Engineer: The target is bacterial 4-hydroxybenzoyl-CoA thioesterase: MTQPVPALEAVQKILDPVFPGLMGVRLLTLEPERVIAELVVRPDLCTVGGILHGGAYMAFADTLGAVGTLINMPQGKRTTTTDSSTKFISGARVNSAVTGESIALHRGRTTMVWQTTIRSAEGKLCAVVTQTQLILEA

The starting nanobody is: ELQLVESGGGLVQAGGSLTVSCAASGFTFSNYNMHWSRQAPGKERELVATIPVKGDAYYADTVKGRFTISRDNAKNTLYLQMNSLKPEDTAMYYCARFNSRKRPKYYWGQGTQVTVSG

Computed backbone of the complex, before any changes:
């Protein structure tokens, strides 16, 4: 039922060779109900005009909800995103950084729901994402 | 306890160079993206440079080509080499890292003053 939360460094090592690692997602906090990470707004993550691409917000948040589910689900199961809804509030300037905080809204046996708030270093609200993770047998 | 201590600031003539440094303790330095920010009198704090755990460093347009951020993970120290200094570079310079035990905002040290004259 309940498992110890994996070491942050071990989860980061899982992300580093795949898409979250390509984006540069850095985990900062792993707790059963809360995942925090940072993303540097590199030029190649931006849209025309030098602000973070809407898709990059989505991918950043998707990573956090998936990590949140991974650290809560039983060993030997897998997870997939079934729904994600994004409210884009403000741009994040190129060569800055954003922080994502994903909070568990629901941690069920078969689904988990996460809300991720993405903010600039100064605390400006940039995006809010709500997503559902389905938990499946391996 | 997490600490960031900046040093190396001072008075410098325009066109000169200066290196500021930041000693970090209380966390695994090599696991974090590190940042330099600055705040001039009457202005908002602005991000100057970022050095990620992986990949290239990034700079604000106003300092690109003149400033270099670097890190020594063995010494838990962050550096900012500032060349071709201009009076508009006058500011308090802050080493920054996200504070995972508080609100999701950057943690800053006390800062080190850089003053560029002439």
């Amino acid at each position: 039922m309940t498992q110890p939360v994996p070491a942050l460094e071990a989860v980061q090592k899982i992300l580093d060779p795949v898409f979250p690692g390509l984006m540069g997602v850095r985990l900062l906090t792993l707790e059963p109900e809360r995942v925090i990470a940072e993303l540097v707004v590199r030029p190649d993550l931006c849209t025309v005009g030098g602000i973070l691409h809407g898709g990059a917000y989505m991918a950043f948040a998707d990573t956090l909800g998936a990590v949140g589910t991974l650290i809560n689900m039983p060993q030997g199961k897998r997870t997939t995103t079934t729904d994600s809804s994004t409210k884009f509030i403000s741009g994040a300037r190129v060569n800055s950084a954003v922080t994502g905080e994903s909070i568990a809204l629901h941690r069920g046996r078969t689904t988990m729901v996460w809300q991720t708030t993405i903010r600039s270093a100064e605390g400006k609200l940039c995006a809010v994402v709500t997503q559902t993770q389905l938990i499946l047998e391996a | 306890e997490l600490q960031l201590v900046e040093s190396g600031g001072g008075l410098v003539q325009a066109g000169g160079s200066l290196t500021v440094s930041c000693a970090a303790s209380g966390f695994t330095f090599s696991n974090y993206n590190m940042h330099w920010s600055r705040q001039a009198p009457g202005k908002e704090r602005e991000l100057v440079a970022t050095i990620p755990v992986k990949g290239d460093a990034y700079y604000a347009d106003t300092v690109k080509g003149r400033f270099t951020i670097s890190r020594d993970n063995a010494k838990n120290t962050l550096y900012l080499q500032m060349n071709s200094l201009k009076p508009e570079d006058t500011a308090m310079y802050y080493c920054a890292r996200f504070n995972s035990r508080k609100r999701p905002k950057y943690y800053w040290g006390q800062g080190t003053q850089v003053t560029v004259s002439g």

Analyst: All structures here are predicted, and the binding outcomes are computed from them, not measured.

Engineer: In the binder's CDR3, Tyr106 hydrogen-bonds to target Glu38 and rests against it and Ala121. Would Y106T make a stronger or a weaker candidate?

Analyst: Weaker, the prediction suggests, so the start remains the parent sequence. The variant has no reliable placement on the target. Threonine keeps a hydroxyl but probably lacks the reach and packing surface of the ring.

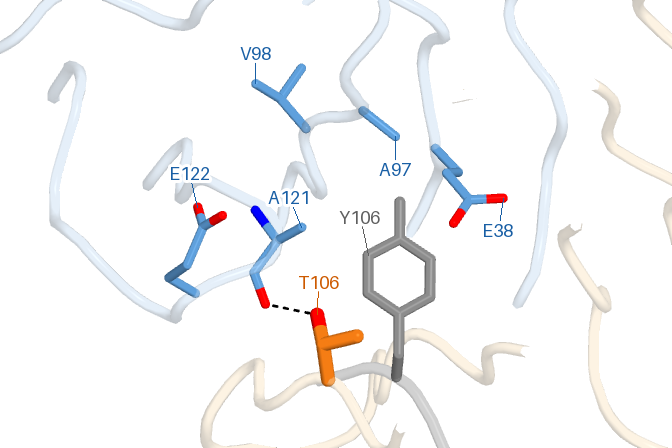
Y106T near target Glu38 and Ala121, with the old side chain gray, the new one orange and target residues blue. The close-ups each come from a single predicted structure, whose polar contacts are dashed; the text follows the consensus of the predictions, so the two can differ.

Engineer: Binder Asn31 hydrogen-bonds to target Glu9, Arg103 has no steady partner, and Pro104 touches target Thr99. What's the binding outcome of N31Q/R103A/P104G?

Analyst: A predicted improvement, making this the parent sequence. Gln31 keeps the hydrogen bond, Ala103 grazes the target, and the Gly104 backbone bonds to target Thr99 and Gly123. Replacing proline may free the loop to make those bonds, though this design cannot separate the three substitutions.

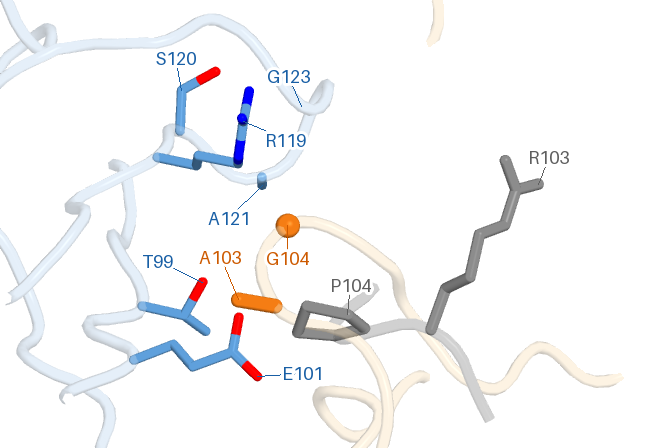
P104G and R103A near target Thr99, Glu101 and Gly123, with the old binder laid onto the new pose.

Engineer: Binder Tyr32 touches target Leu28, and Tyr58 in CDR2 covers target Val40, Arg42 and Pro43. Binder Phe98 meets target Glu38, Ala97, Val98, Thr99 and Ala121. Does Y32F/Y58H/F98W bring stronger binding than the parent sequence?

Analyst: No, predicted binding weakens. Phe32 retains its contact, His58 loses target Pro43, and Trp98 adds target Leu28 and a hydrogen bond to Glu38. Reduced coverage at 58 or crowding at 98 could outweigh those additions.

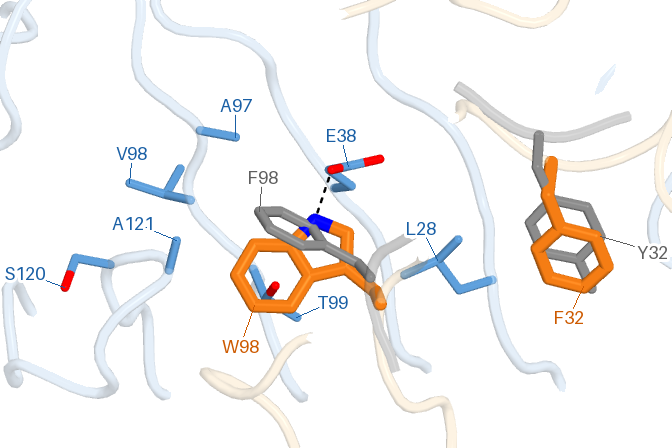
F98W and Y32F near target Leu28, Glu38 and Thr99.

Engineer: The binder's framework residue Tyr59 has no consistent contact in the parent sequence. Is binding gained or reduced with Y59R?

Analyst: Neither; it's predicted to be about the same, so tyrosine stays. Arg59 makes a backbone hydrogen bond to target Asn95, which presumably needs no particular side chain.

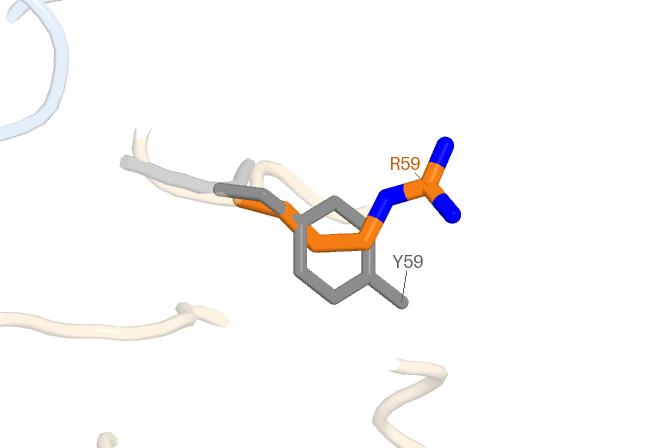
Y59R, with no target residue close enough to draw.

Engineer: In CDR1, Asn33 touches target Arg26 and Glu38, hydrogen-bonding to the latter. Binder Tyr58 and Phe98 sit as before. Is N33L/Y58V/F98Y a gain-of-affinity combination?

Analyst: No, it sharply reduces predicted affinity, and no dependable pose emerges. Leucine's side chain cannot hydrogen-bond and valine covers less surface than tyrosine. Either might contribute, as might the hydroxyl added at 98.

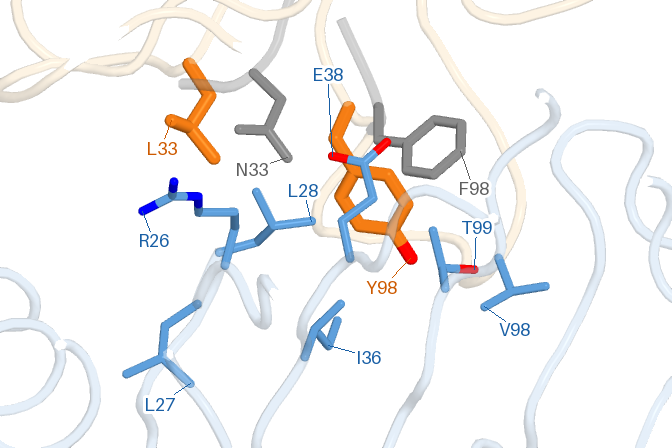
F98Y and N33L near target Arg26, Leu28 and Glu38.

Engineer: Binder His35 brushes target Glu38, which Asn33 also binds, while Tyr58 lies on the target's Val40 patch. Would N33H/H35R/Y58D be a stronger or a weaker candidate?

Analyst: Much weaker, by prediction, with no trustworthy pose to inspect. The new charges look complementary to target Glu38 and Arg42, but the larger residues at 33 and 35 may not fit, and aspartate gives up aromatic packing.

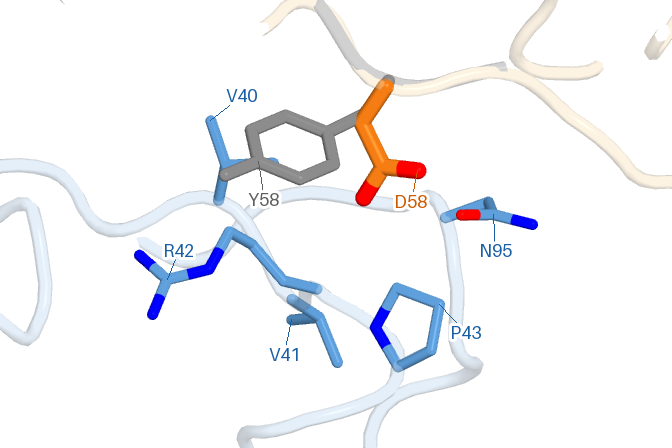
Y58D near target Val40, Arg42 and Pro43, with the variant laid onto the earlier pose.

Engineer: Binder Gly104 bonds through its backbone to target Thr99 and Gly123. What does G104T do to binding?

Analyst: A reduction is predicted. Thr104 leans on target Arg119, but both backbone bonds disappear, and binder Asn33 and Phe98 lose some packing. A side chain here probably holds the loop away from the target strand.

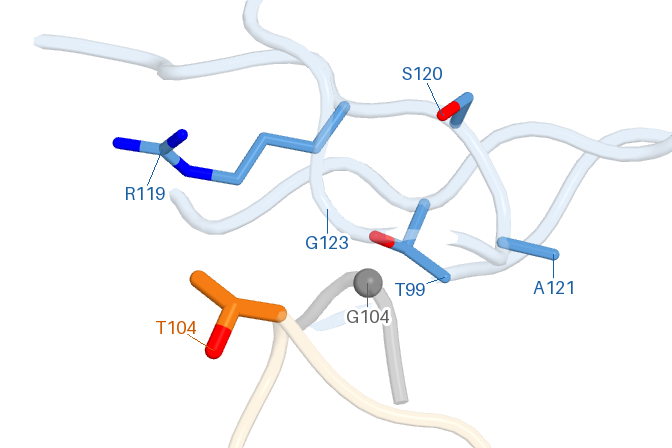
G104T near target Thr99, Arg119 and Gly123.

Engineer: Binder Lys105 skims target Ala121, while Asn33 and Phe98 both engage target Glu38. Does N33V/F98Y/K105Y bind more strongly than the parent sequence?

Analyst: No, modelled binding weakens. Val33 loses the hydrogen bond, Tyr98 trades its partners for target Leu28, and Tyr105 remains marginal. Contacts also shift elsewhere, suggesting that the binder settles differently, perhaps because its hold on target Glu38 loosens.

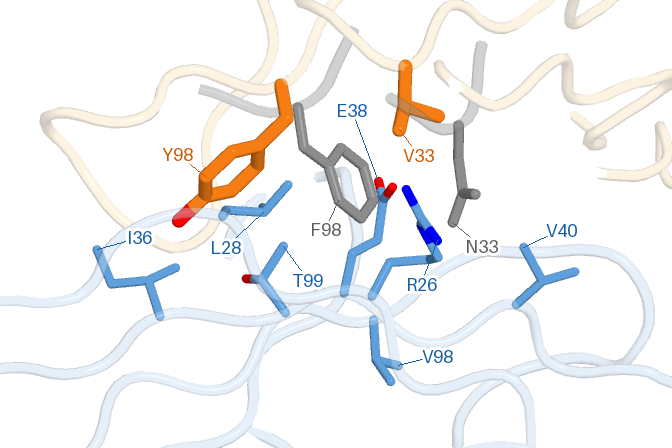
F98Y and N33V near target Arg26, Leu28 and Glu38.

Engineer: Binder Tyr59 still lacks a steady partner. Is binding gained or reduced with Y59H?

Analyst: Neither; computed binding is essentially unchanged, and the parent sequence stays. His59 finds no partner either, consistent with a side chain that contributes little. Binder Val53 and Phe98 shed some packing without evident cost.

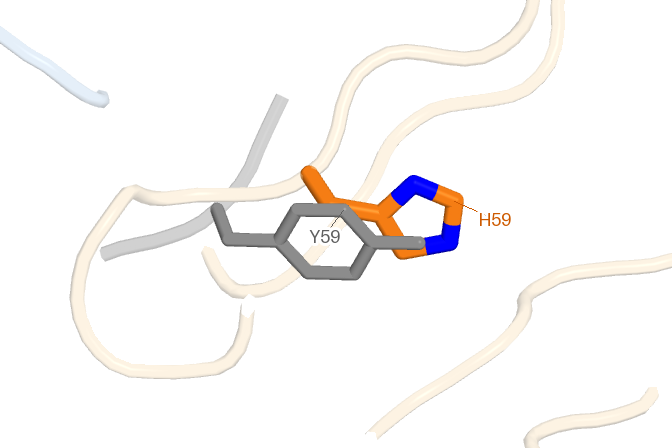
Y59H, with no target residue near enough to show.

Engineer: Pro52 in CDR2 makes no lasting target contact. Is P52T a gain-of-affinity substitution?

Analyst: Yes, predicted affinity improves greatly, and this becomes the parent sequence. Thr52 only grazes target Val40, binder Gln31 gains a hydrogen bond to target Arg26, and some packing is lost elsewhere. The contacts hardly explain so large a gain; removing proline may let CDR2 adopt a better shape.

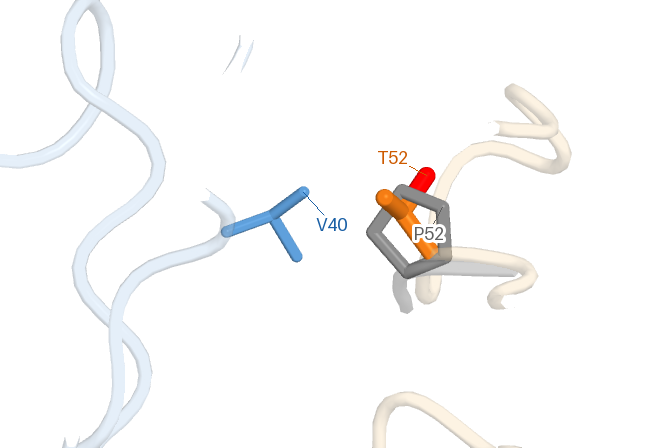
P52T beside target Val40.

Engineer: Binder Gly104 still has its backbone bond to target Thr99. Would G104Q be a stronger or a weaker candidate?

Analyst: Weaker, according to the prediction. Gln104 lies against target Arg119 and hydrogen-bonds to it, but the backbone bond is gone. As with threonine, a side-chain contact seems a poor exchange for glycine's close approach.

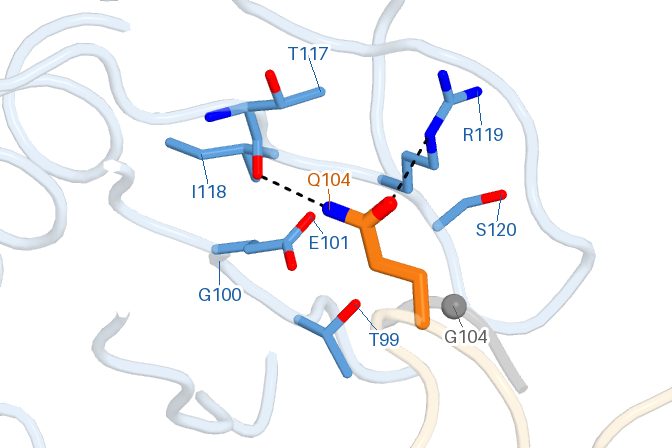
G104Q near target Thr99, Glu101 and Arg119.

Engineer: Binder Gln31 now holds target Arg26 through backbone and side-chain hydrogen bonds. What's the binding outcome of Q31N?

Analyst: No meaningful shift is predicted, so glutamine stays. The shorter Asn31 keeps only the backbone bond, suggesting that the side-chain bond adds little.

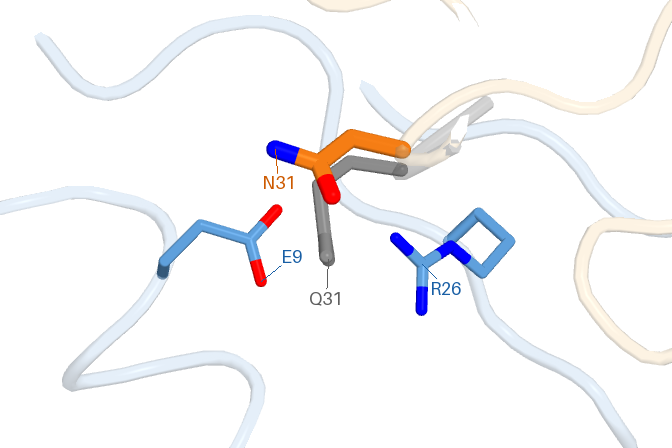
Q31N near target Glu9 and Arg26.

Engineer: Binder Phe98 contacts target Glu38, Ala97, Thr99 and Ala121. Binder Arg101 makes a backbone bond to target Arg34, and Ala103 rests on target Glu101. Does F98Y/R101H/A103K strengthen binding over the parent sequence?

Analyst: No, predicted binding weakens greatly. Tyr98 keeps only target Thr99, His101 and Lys103 have no stable partners, and binder Ser100 loses target Leu28 and Thr29. Lysine forms no steady salt bridge with target Glu101. Much of CDR3 appears to disengage, though no single substitution can be blamed.

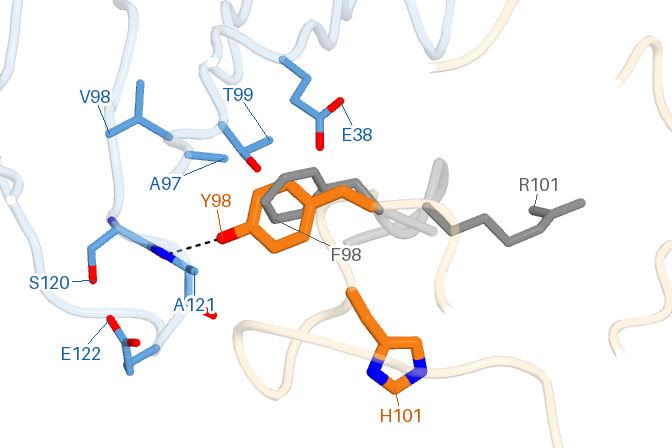
F98Y and R101H with target Glu38, Thr99 and Ala121.

Engineer: Binder Phe98 has those same partners in the parent sequence. Is binding gained or reduced with F98A?

Analyst: Gained, in the prediction, and this becomes the parent sequence. Ala98 touches only target Glu38, but binder Ala103 adds target Thr99 and Gly100, and Thr50 regains target Val40. Although binder Asn33 and Leu47 lose some packing, removing the ring may let the surrounding loop sit closer.

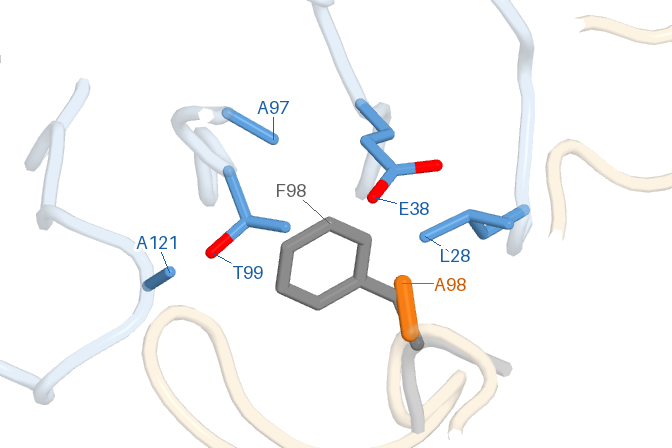
F98A near target Glu38, Ala97, Thr99 and Ala121.

Engineer: Binder Lys102 makes only glancing contact with target Ile36 and Glu101. Does K102S raise affinity?

Analyst: No, expected affinity is about the same, so lysine stays. Ser102 brushes the same residues plus target Arg34, suggesting that neither length nor charge matters much here.

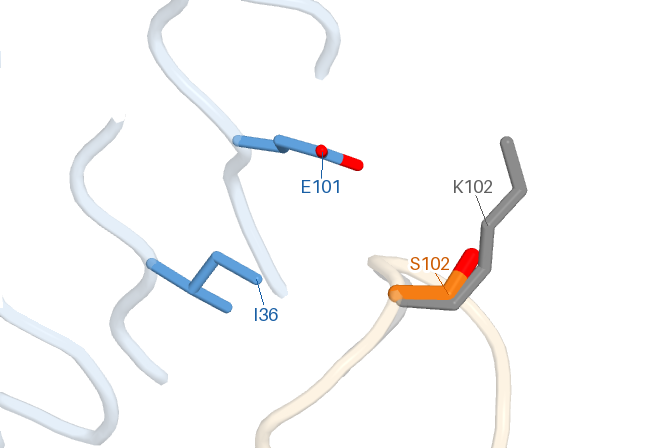
K102S near target Ile36 and Glu101.

Engineer: Which design ranks best overall?

Analyst: The one carrying N31Q/P52T/F98A/R103A/P104G, which has a confidently modelled interface and is predicted to bind far better than the start: ELQLVESGGGLVQAGGSLTVSCAASGFTFSQYNMHWSRQAPGKERELVATITVKGDAYYADTVKGRFTISRDNAKNTLYLQMNSLKPEDTAMYYCARANSRKAGKYYWGQGTQVTVSG

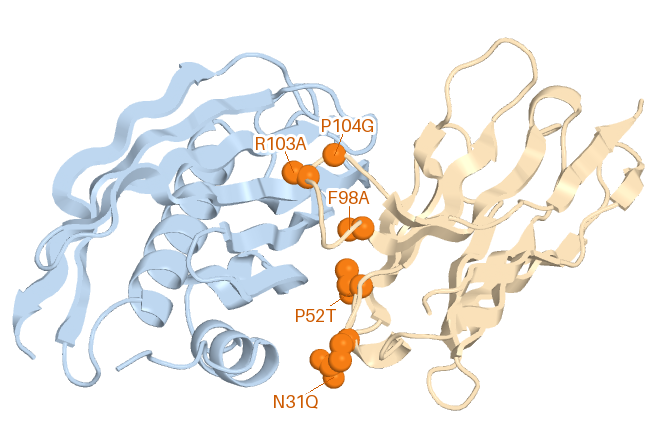
The final complex, with the target pale blue, the binder pale orange and side chains that differ from the start as orange spheres.

Engineer: What does this target want from a binder?

Analyst: The predictions favor hydrogen-bonding side chains around target Glu38, supplied by binder Asn33, His35 and Tyr106. They also favor aromatic packing, with Tyr32 on target Leu28 and Tyr58 across target Val40, Arg42 and Pro43. Of these binder residues, only Tyr106 is changed alone, so its case is the clearest.

Elsewhere in CDR3, they favor small residues, Ala98, Ala103 and Gly104, which seem to let the loop make backbone bonds along the target's strands. In CDR2, threonine is strongly preferred to proline at 52. Binder positions 31, 59 and 102 tolerate the alternatives tried.

The predictions argue against adding a side chain at 104, shortening Tyr106 or keeping a bulky ring at 98. Less certainly, because those substitutions come in groups, they also disfavor replacing Asn33 or Tyr58.